# Refining a minibinder against a YcgL domain

The target is DCL19_04555, a YcgL domain-containing protein from Gammaproteobacteria. Its binding site spans several strands and their neighbouring loops, mixing hydrophobic and charged side chains.

Target sequence: MQCVIYKGKRKPGAYLFVERADDFSRVPTTLMQMMGPMEPVMTLDLASRENLAACDPAEVREQLVGNGYFLQLPPTDYPTR

The starting design is a helical minibinder of 79 residues: QSEPPLSELSPAGSERLVENLLEFFRKQYPDLWRKLRRKGVTPEMMRREFRRALRRFREGGTREDVFEAALDRFKELAQ

All structures and binding effects described here come from computation, not measurement. Each candidate is made from the parent sequence, meaning the best design so far, and compared with it.

## Helices 1 and 4 against the strands and loops

The first candidate combines E23R and E64L. In binder helix 1, Glu23 forms a salt bridge with target Lys7. In helix 4, Glu64 rests on target Leu44 and hydrogen-bonds to the Asp45 backbone. The predicted result is a large loss of binding relative to the parent sequence. Arg23 finds no stable partner, Leu64 meets target Met34, and the binder shifts position. Charge reversal near Lys7 and the missing hydrogen bond may both contribute.

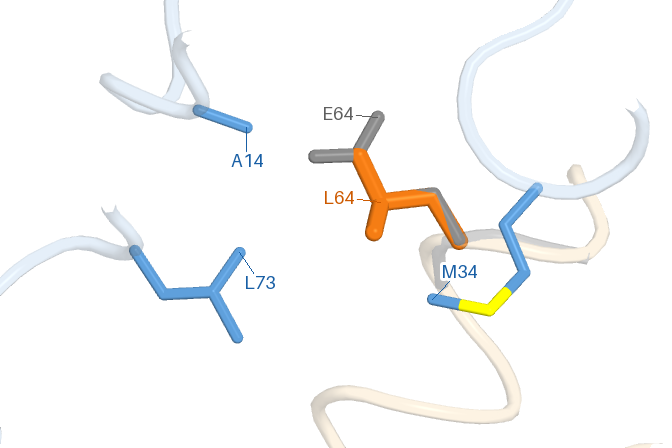
E64L near target Ala14, Met34 and Leu73, with the old binder overlaid on the new pose, the old side chain gray, the new one orange and target residues blue. In every panel, a dashed line is a polar contact in that particular model; the discussion ignores those that don't recur across predictions.

E23F changes the binder's partner for target Lys7 on its own. It is expected to lower affinity. Phe23 only grazes target Tyr15, which is probably poor compensation for a salt bridge.

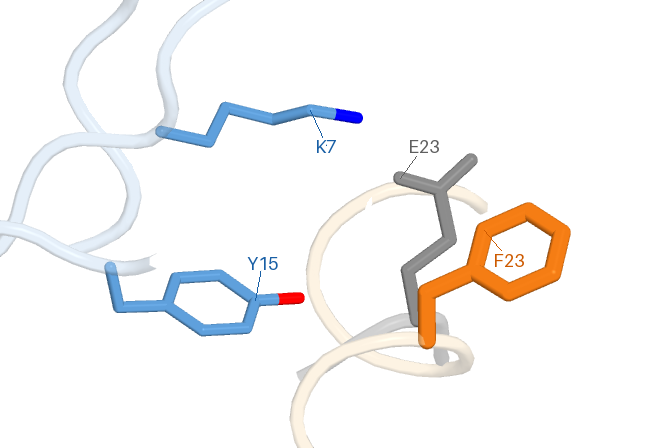
E23F beside target Lys7 and Tyr15.

L17F and E64V replace a helix 1 leucine that brushes target Val41 and the glutamate that meets target Leu44 and Asp45. The model expects binding to fall sharply. Phe17 still hardly reaches Val41, while Val64 lies against target Met42. Valine's side chain cannot hydrogen-bond to Asp45, a plausible cost, although the two mutations are not separated.

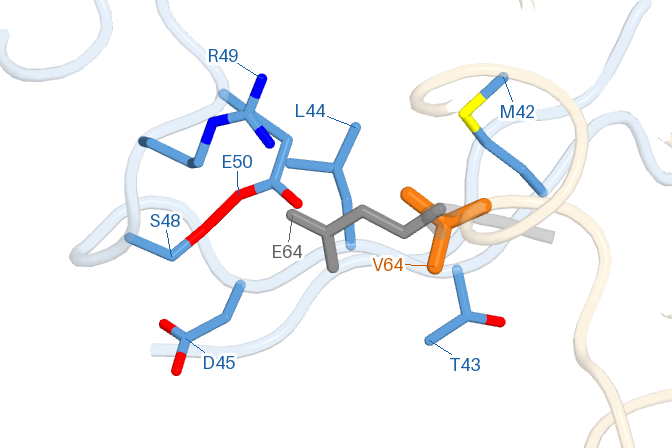
E64V with target Met42, Leu44 and Asp45.

Q28N shortens binder Gln28, which hydrogen-bonds to target Gln72 and sits against Ala54, pairing with its backbone. The prediction is weaker binding than the parent sequence. Asn28 keeps the Gln72 bond and touches target Leu52, but its backbone now pairs with Ala53. Binder Tyr29 and Phe24 lose contact with target Ala53 and Val41, respectively, suggesting that the shorter side chain disturbs the surrounding fit.

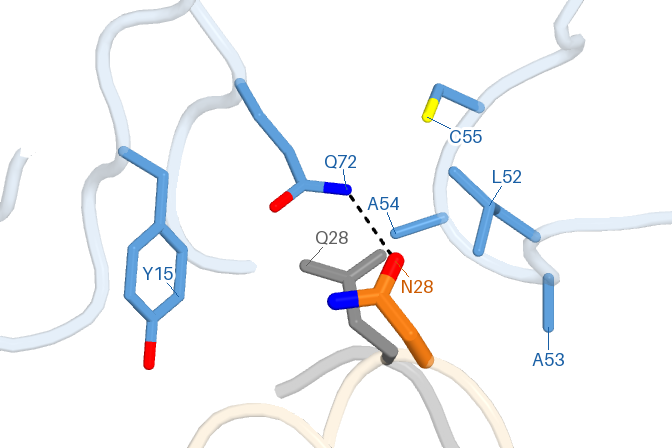
Q28N among target Leu52, Ala53, Ala54 and Gln72.

E64Q turns the binder's acid beside target Leu44 and Asp45 into an amide. It is expected to raise affinity, and this candidate becomes the parent sequence. Gln64 preserves both the Leu44 packing and the bond to the Asp45 backbone. The likely benefit is that it keeps glutamate's reach while removing a negative charge near target Asp45 and Glu50.

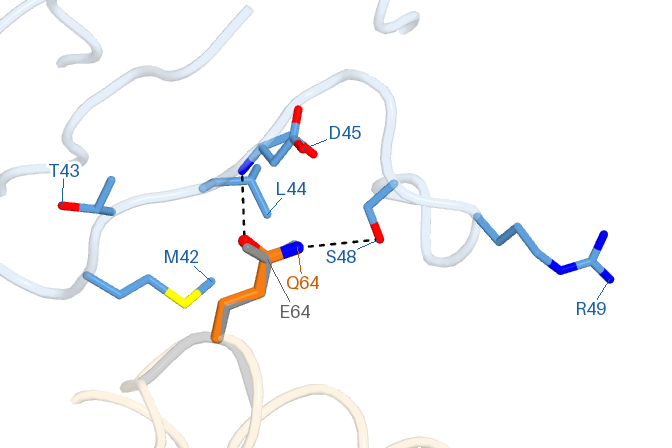
E64Q with target Leu44, Asp45 and Ser48.

## The amino terminus and the far end of helix 1

S2A alters binder Ser2, a loop residue with no lasting target contact. The model expects binding to hold about level, and the mutation is not kept. Ala2 is just as detached, which probably explains the indifference.

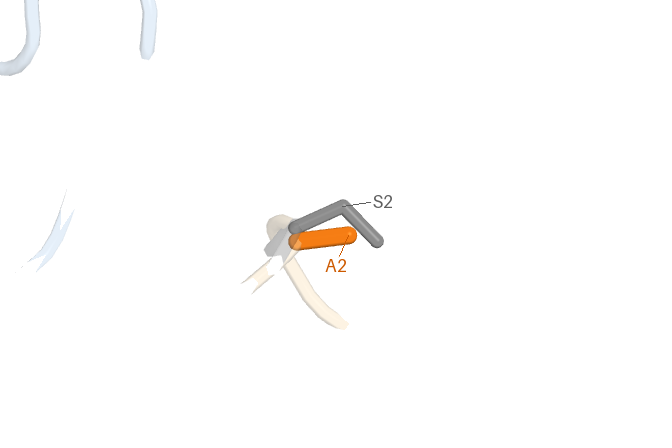
S2A, with no target residue close enough to draw.

Q1S and K27A come together. Binder Gln1 skims target Ala21 and Asp22, while Lys27 lies against target Tyr15 and Gln72 and hydrogen-bonds to the Leu73 backbone. The computed result is a gain in binding, and both mutations are carried forward. Ser1 has no regular partner, Ala27 nestles against target Tyr15 and Tyr78, and binder Pro30 now meets target Pro75. A small side chain may let this target loop settle closer, but neither mutation is tested alone.

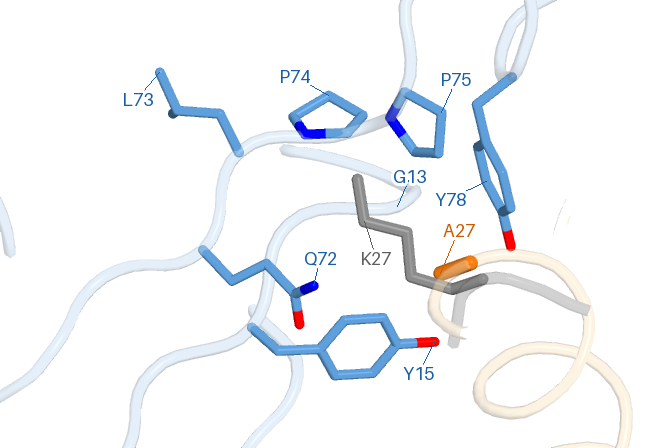
K27A near target Tyr15, Gln72, Pro75 and Tyr78.

## Around target Met42 and Leu44

E68F and L71V both lie in binder helix 4, where Glu68 makes only glancing contact with target Ser48 and Arg49, and Leu71 has no consistent target contact. The pair is expected to raise affinity and joins the parent sequence. Phe68 fits against target Leu44, Glu50, Asn51 and Leu52, while Val71 stays off the interface. Burying the aromatic ring is a plausible explanation, though an indirect contribution from Val71 cannot be excluded.

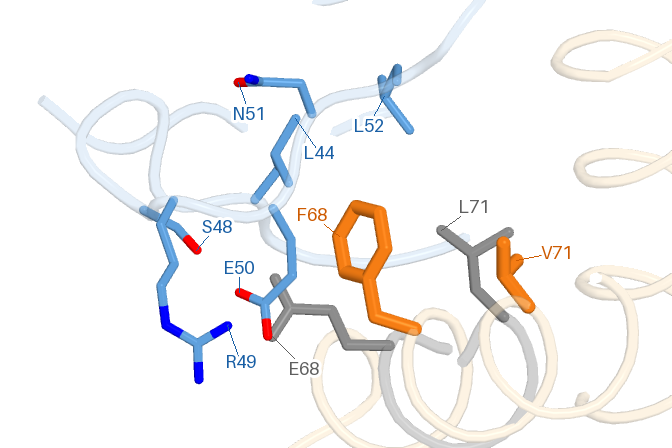
E68F and L71V, with target Leu44, Glu50, Asn51 and Leu52.

L21V trims a binder leucine in helix 1 that lightly touches target Val41 and Met42. The model expects little change in binding, so the parent sequence stays. Val21 still brushes Val41, and such marginal contacts apparently matter little.

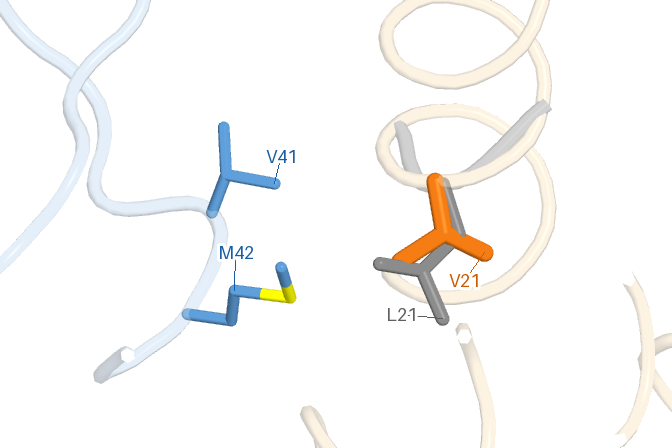
L21V beside target Val41 and Met42.

R63V replaces binder Arg63, which leans on target Met42 from helix 4. Predicted binding is roughly on a par with the parent sequence, and arginine is retained. Valine also rests on Met42, suggesting that this contact needs some nonpolar surface more than a positive charge.

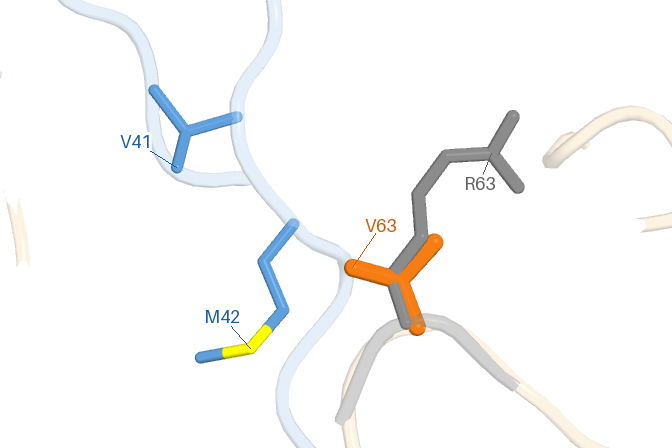
R63V next to target Val41 and Met42.

F67M and F68I remove two rings from binder helix 4: Phe67 covers target Met42, and Phe68 spans target Leu44 and the loop from Glu50 to Leu52. Together they are expected to lower affinity. Met67 scarcely reaches Met42, and Ile68 packs only against Glu50. Broad aromatic side chains seem to cover this surface better, although each mutation's share of the loss is unknown.

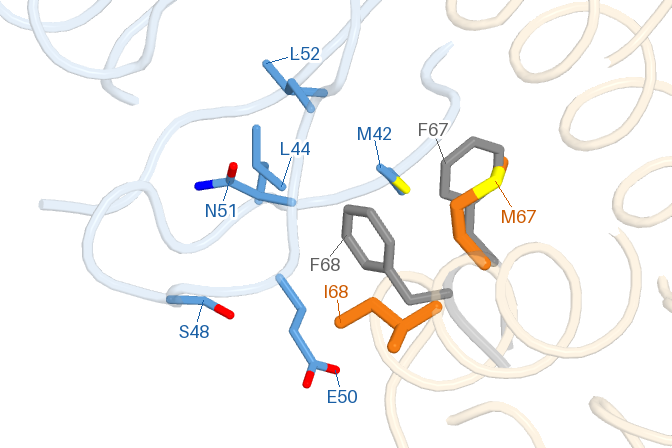
F67M and F68I with target Met42, Leu44, Glu50 and Leu52.

## The edges of the site and the strand face

E23S and Q64K change two polar binder residues. Glu23 pairs with target Lys7 and has a backbone hydrogen bond to Tyr78, while Gln64 touches target Leu44 and bonds to Ser48 and the Asp45 backbone. The model expects binding to fall. Ser23 makes a backbone hydrogen bond to target Tyr15, and Lys64 keeps Leu44 and forms a salt bridge with target Glu50. That new pair probably fails to repay the lost bonds, especially as binder Asp65 now sits near the like-charged Glu50.

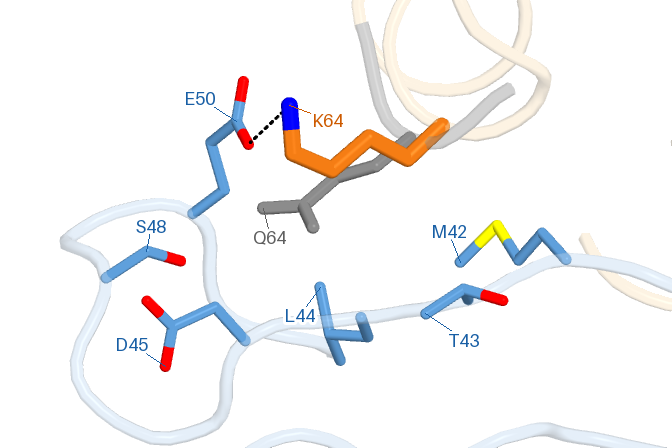
Q64K among target Leu44, Asp45, Ser48 and Glu50.

P30Y enlarges the residue in binder helix 2 that touches target Pro75. The computed outcome is near parity, and the mutation is not adopted. Tyr30 reaches target Pro75, Tyr78 and Pro79, but binder Glu23 loses its bond to Tyr78, and Gln28 loses bonds to target Ala54 and Gln72. The gains and losses may cancel.

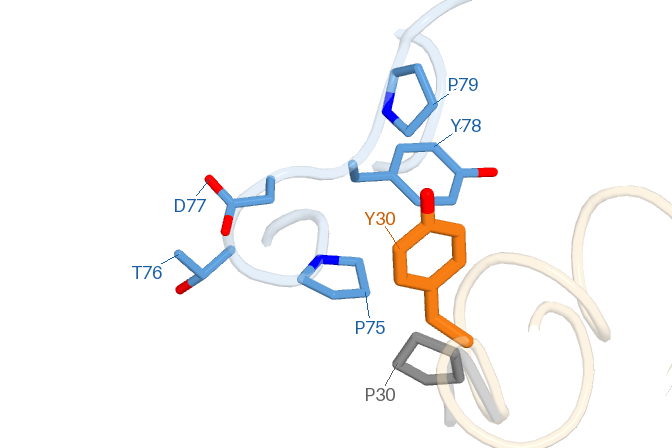
P30Y alongside target Pro75, Tyr78 and Pro79.

R63F puts a ring where binder Arg63 meets target Met42. It is expected to leave affinity about intact, and the parent sequence stands. Phe63 contacts Met42 as arginine and valine do, which points to a tolerant position.

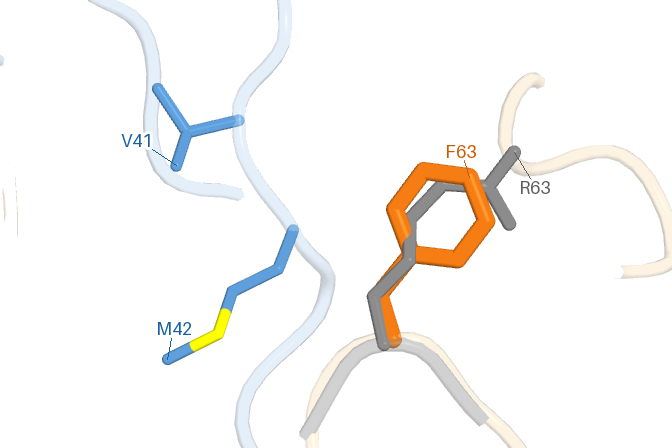
R63F with target Val41 and Met42.

E3R reverses the charge of binder Glu3, a loop residue that hydrogen-bonds to both the backbone and side chain of target Thr43. The model expects binding to weaken. Arg3 keeps a bond to Thr43 and lies against target Pro40, but the backbone bond is gone. A likely reason is that glutamate can accept a hydrogen bond from a backbone amide, whereas arginine's side chain is a donor.

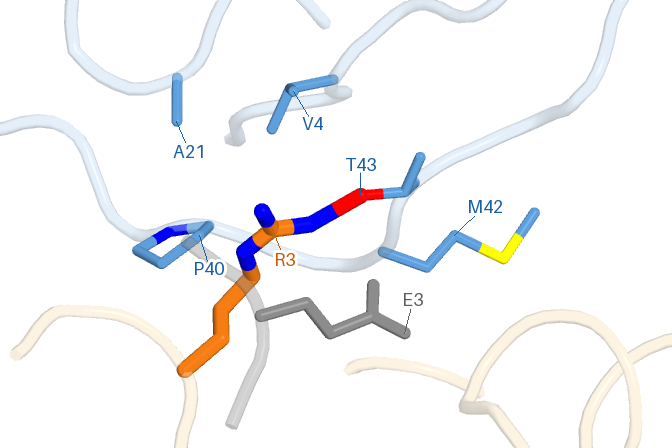
E3R near target Pro40, Met42 and Thr43.

N20Q and F24V alter binder helix 1. Asn20 hydrogen-bonds to target Lys7 and Glu39, and Phe24 sits among target Ile5, Tyr15, Val41, Met42 and Leu52. The predicted result is a large loss of binding. Gln20 bonds to the target Pro40 backbone instead, and Val24 retains only Tyr15. Vacating the hydrophobic patch and redirecting the amide could both be costly.

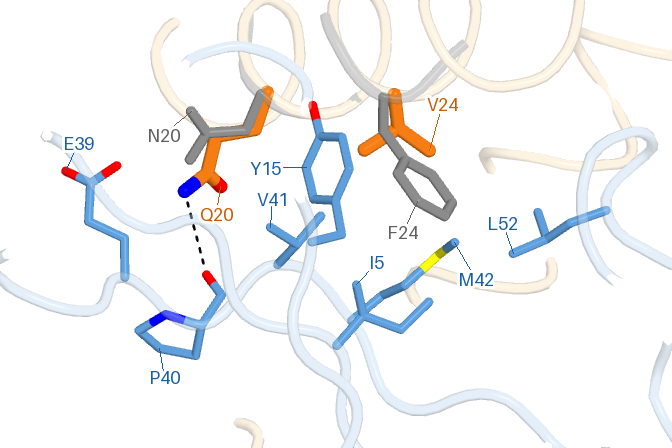
N20Q and F24V with target Ile5, Tyr15, Glu39, Pro40, Val41, Met42 and Leu52.

## The interface as a whole

The best design carries Q1S, K27A, E64Q, E68F and L71V. It is predicted to bind far better than the starting design, and its interface is modelled with confidence.

Final sequence: SSEPPLSELSPAGSERLVENLLEFFRAQYPDLWRKLRRKGVTPEMMRREFRRALRRFREGGTRQDVFFAAVDRFKELAQ

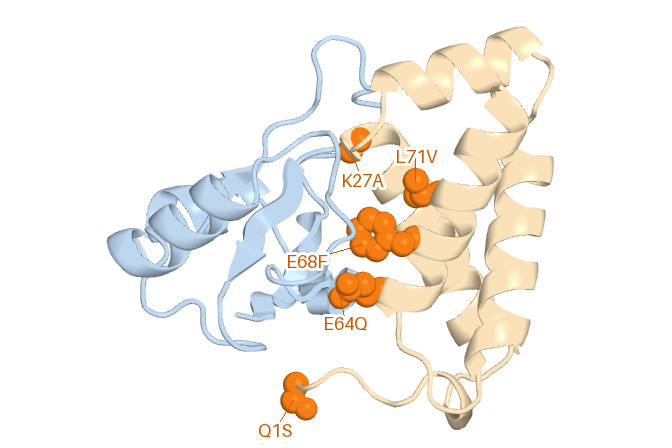
The final complex, with the target pale blue, the binder pale orange and the side chains that differ from the start as orange spheres.

The predictions favor aromatic side chains over the target's hydrophobic surface: binder Phe24 on the patch around Tyr15 and Val41, Phe67 on Met42, and Phe68 between Leu44 and Leu52. They also favor a small residue at binder position 27, against target Tyr15 and Tyr78. These preferences are inferred from paired mutations.

Around that core, they favor polar groups of suitable length and charge. Single mutations support binder Glu3 for target Thr43, Glu23 for Lys7, Gln28 for Ala54 and Gln72, and neutral Gln64 for Leu44 and Asp45. Binder Asn20 appears worth keeping too, while positions 2, 21, 30 and 63 tolerate the substitutions tried. The changes to avoid, by these predictions, are replacing the core rings with smaller side chains, breaking the salt bridge to target Lys7, shortening binder Gln28, and giving up the hydrogen bonds to the backbone of target Thr43 and Asp45.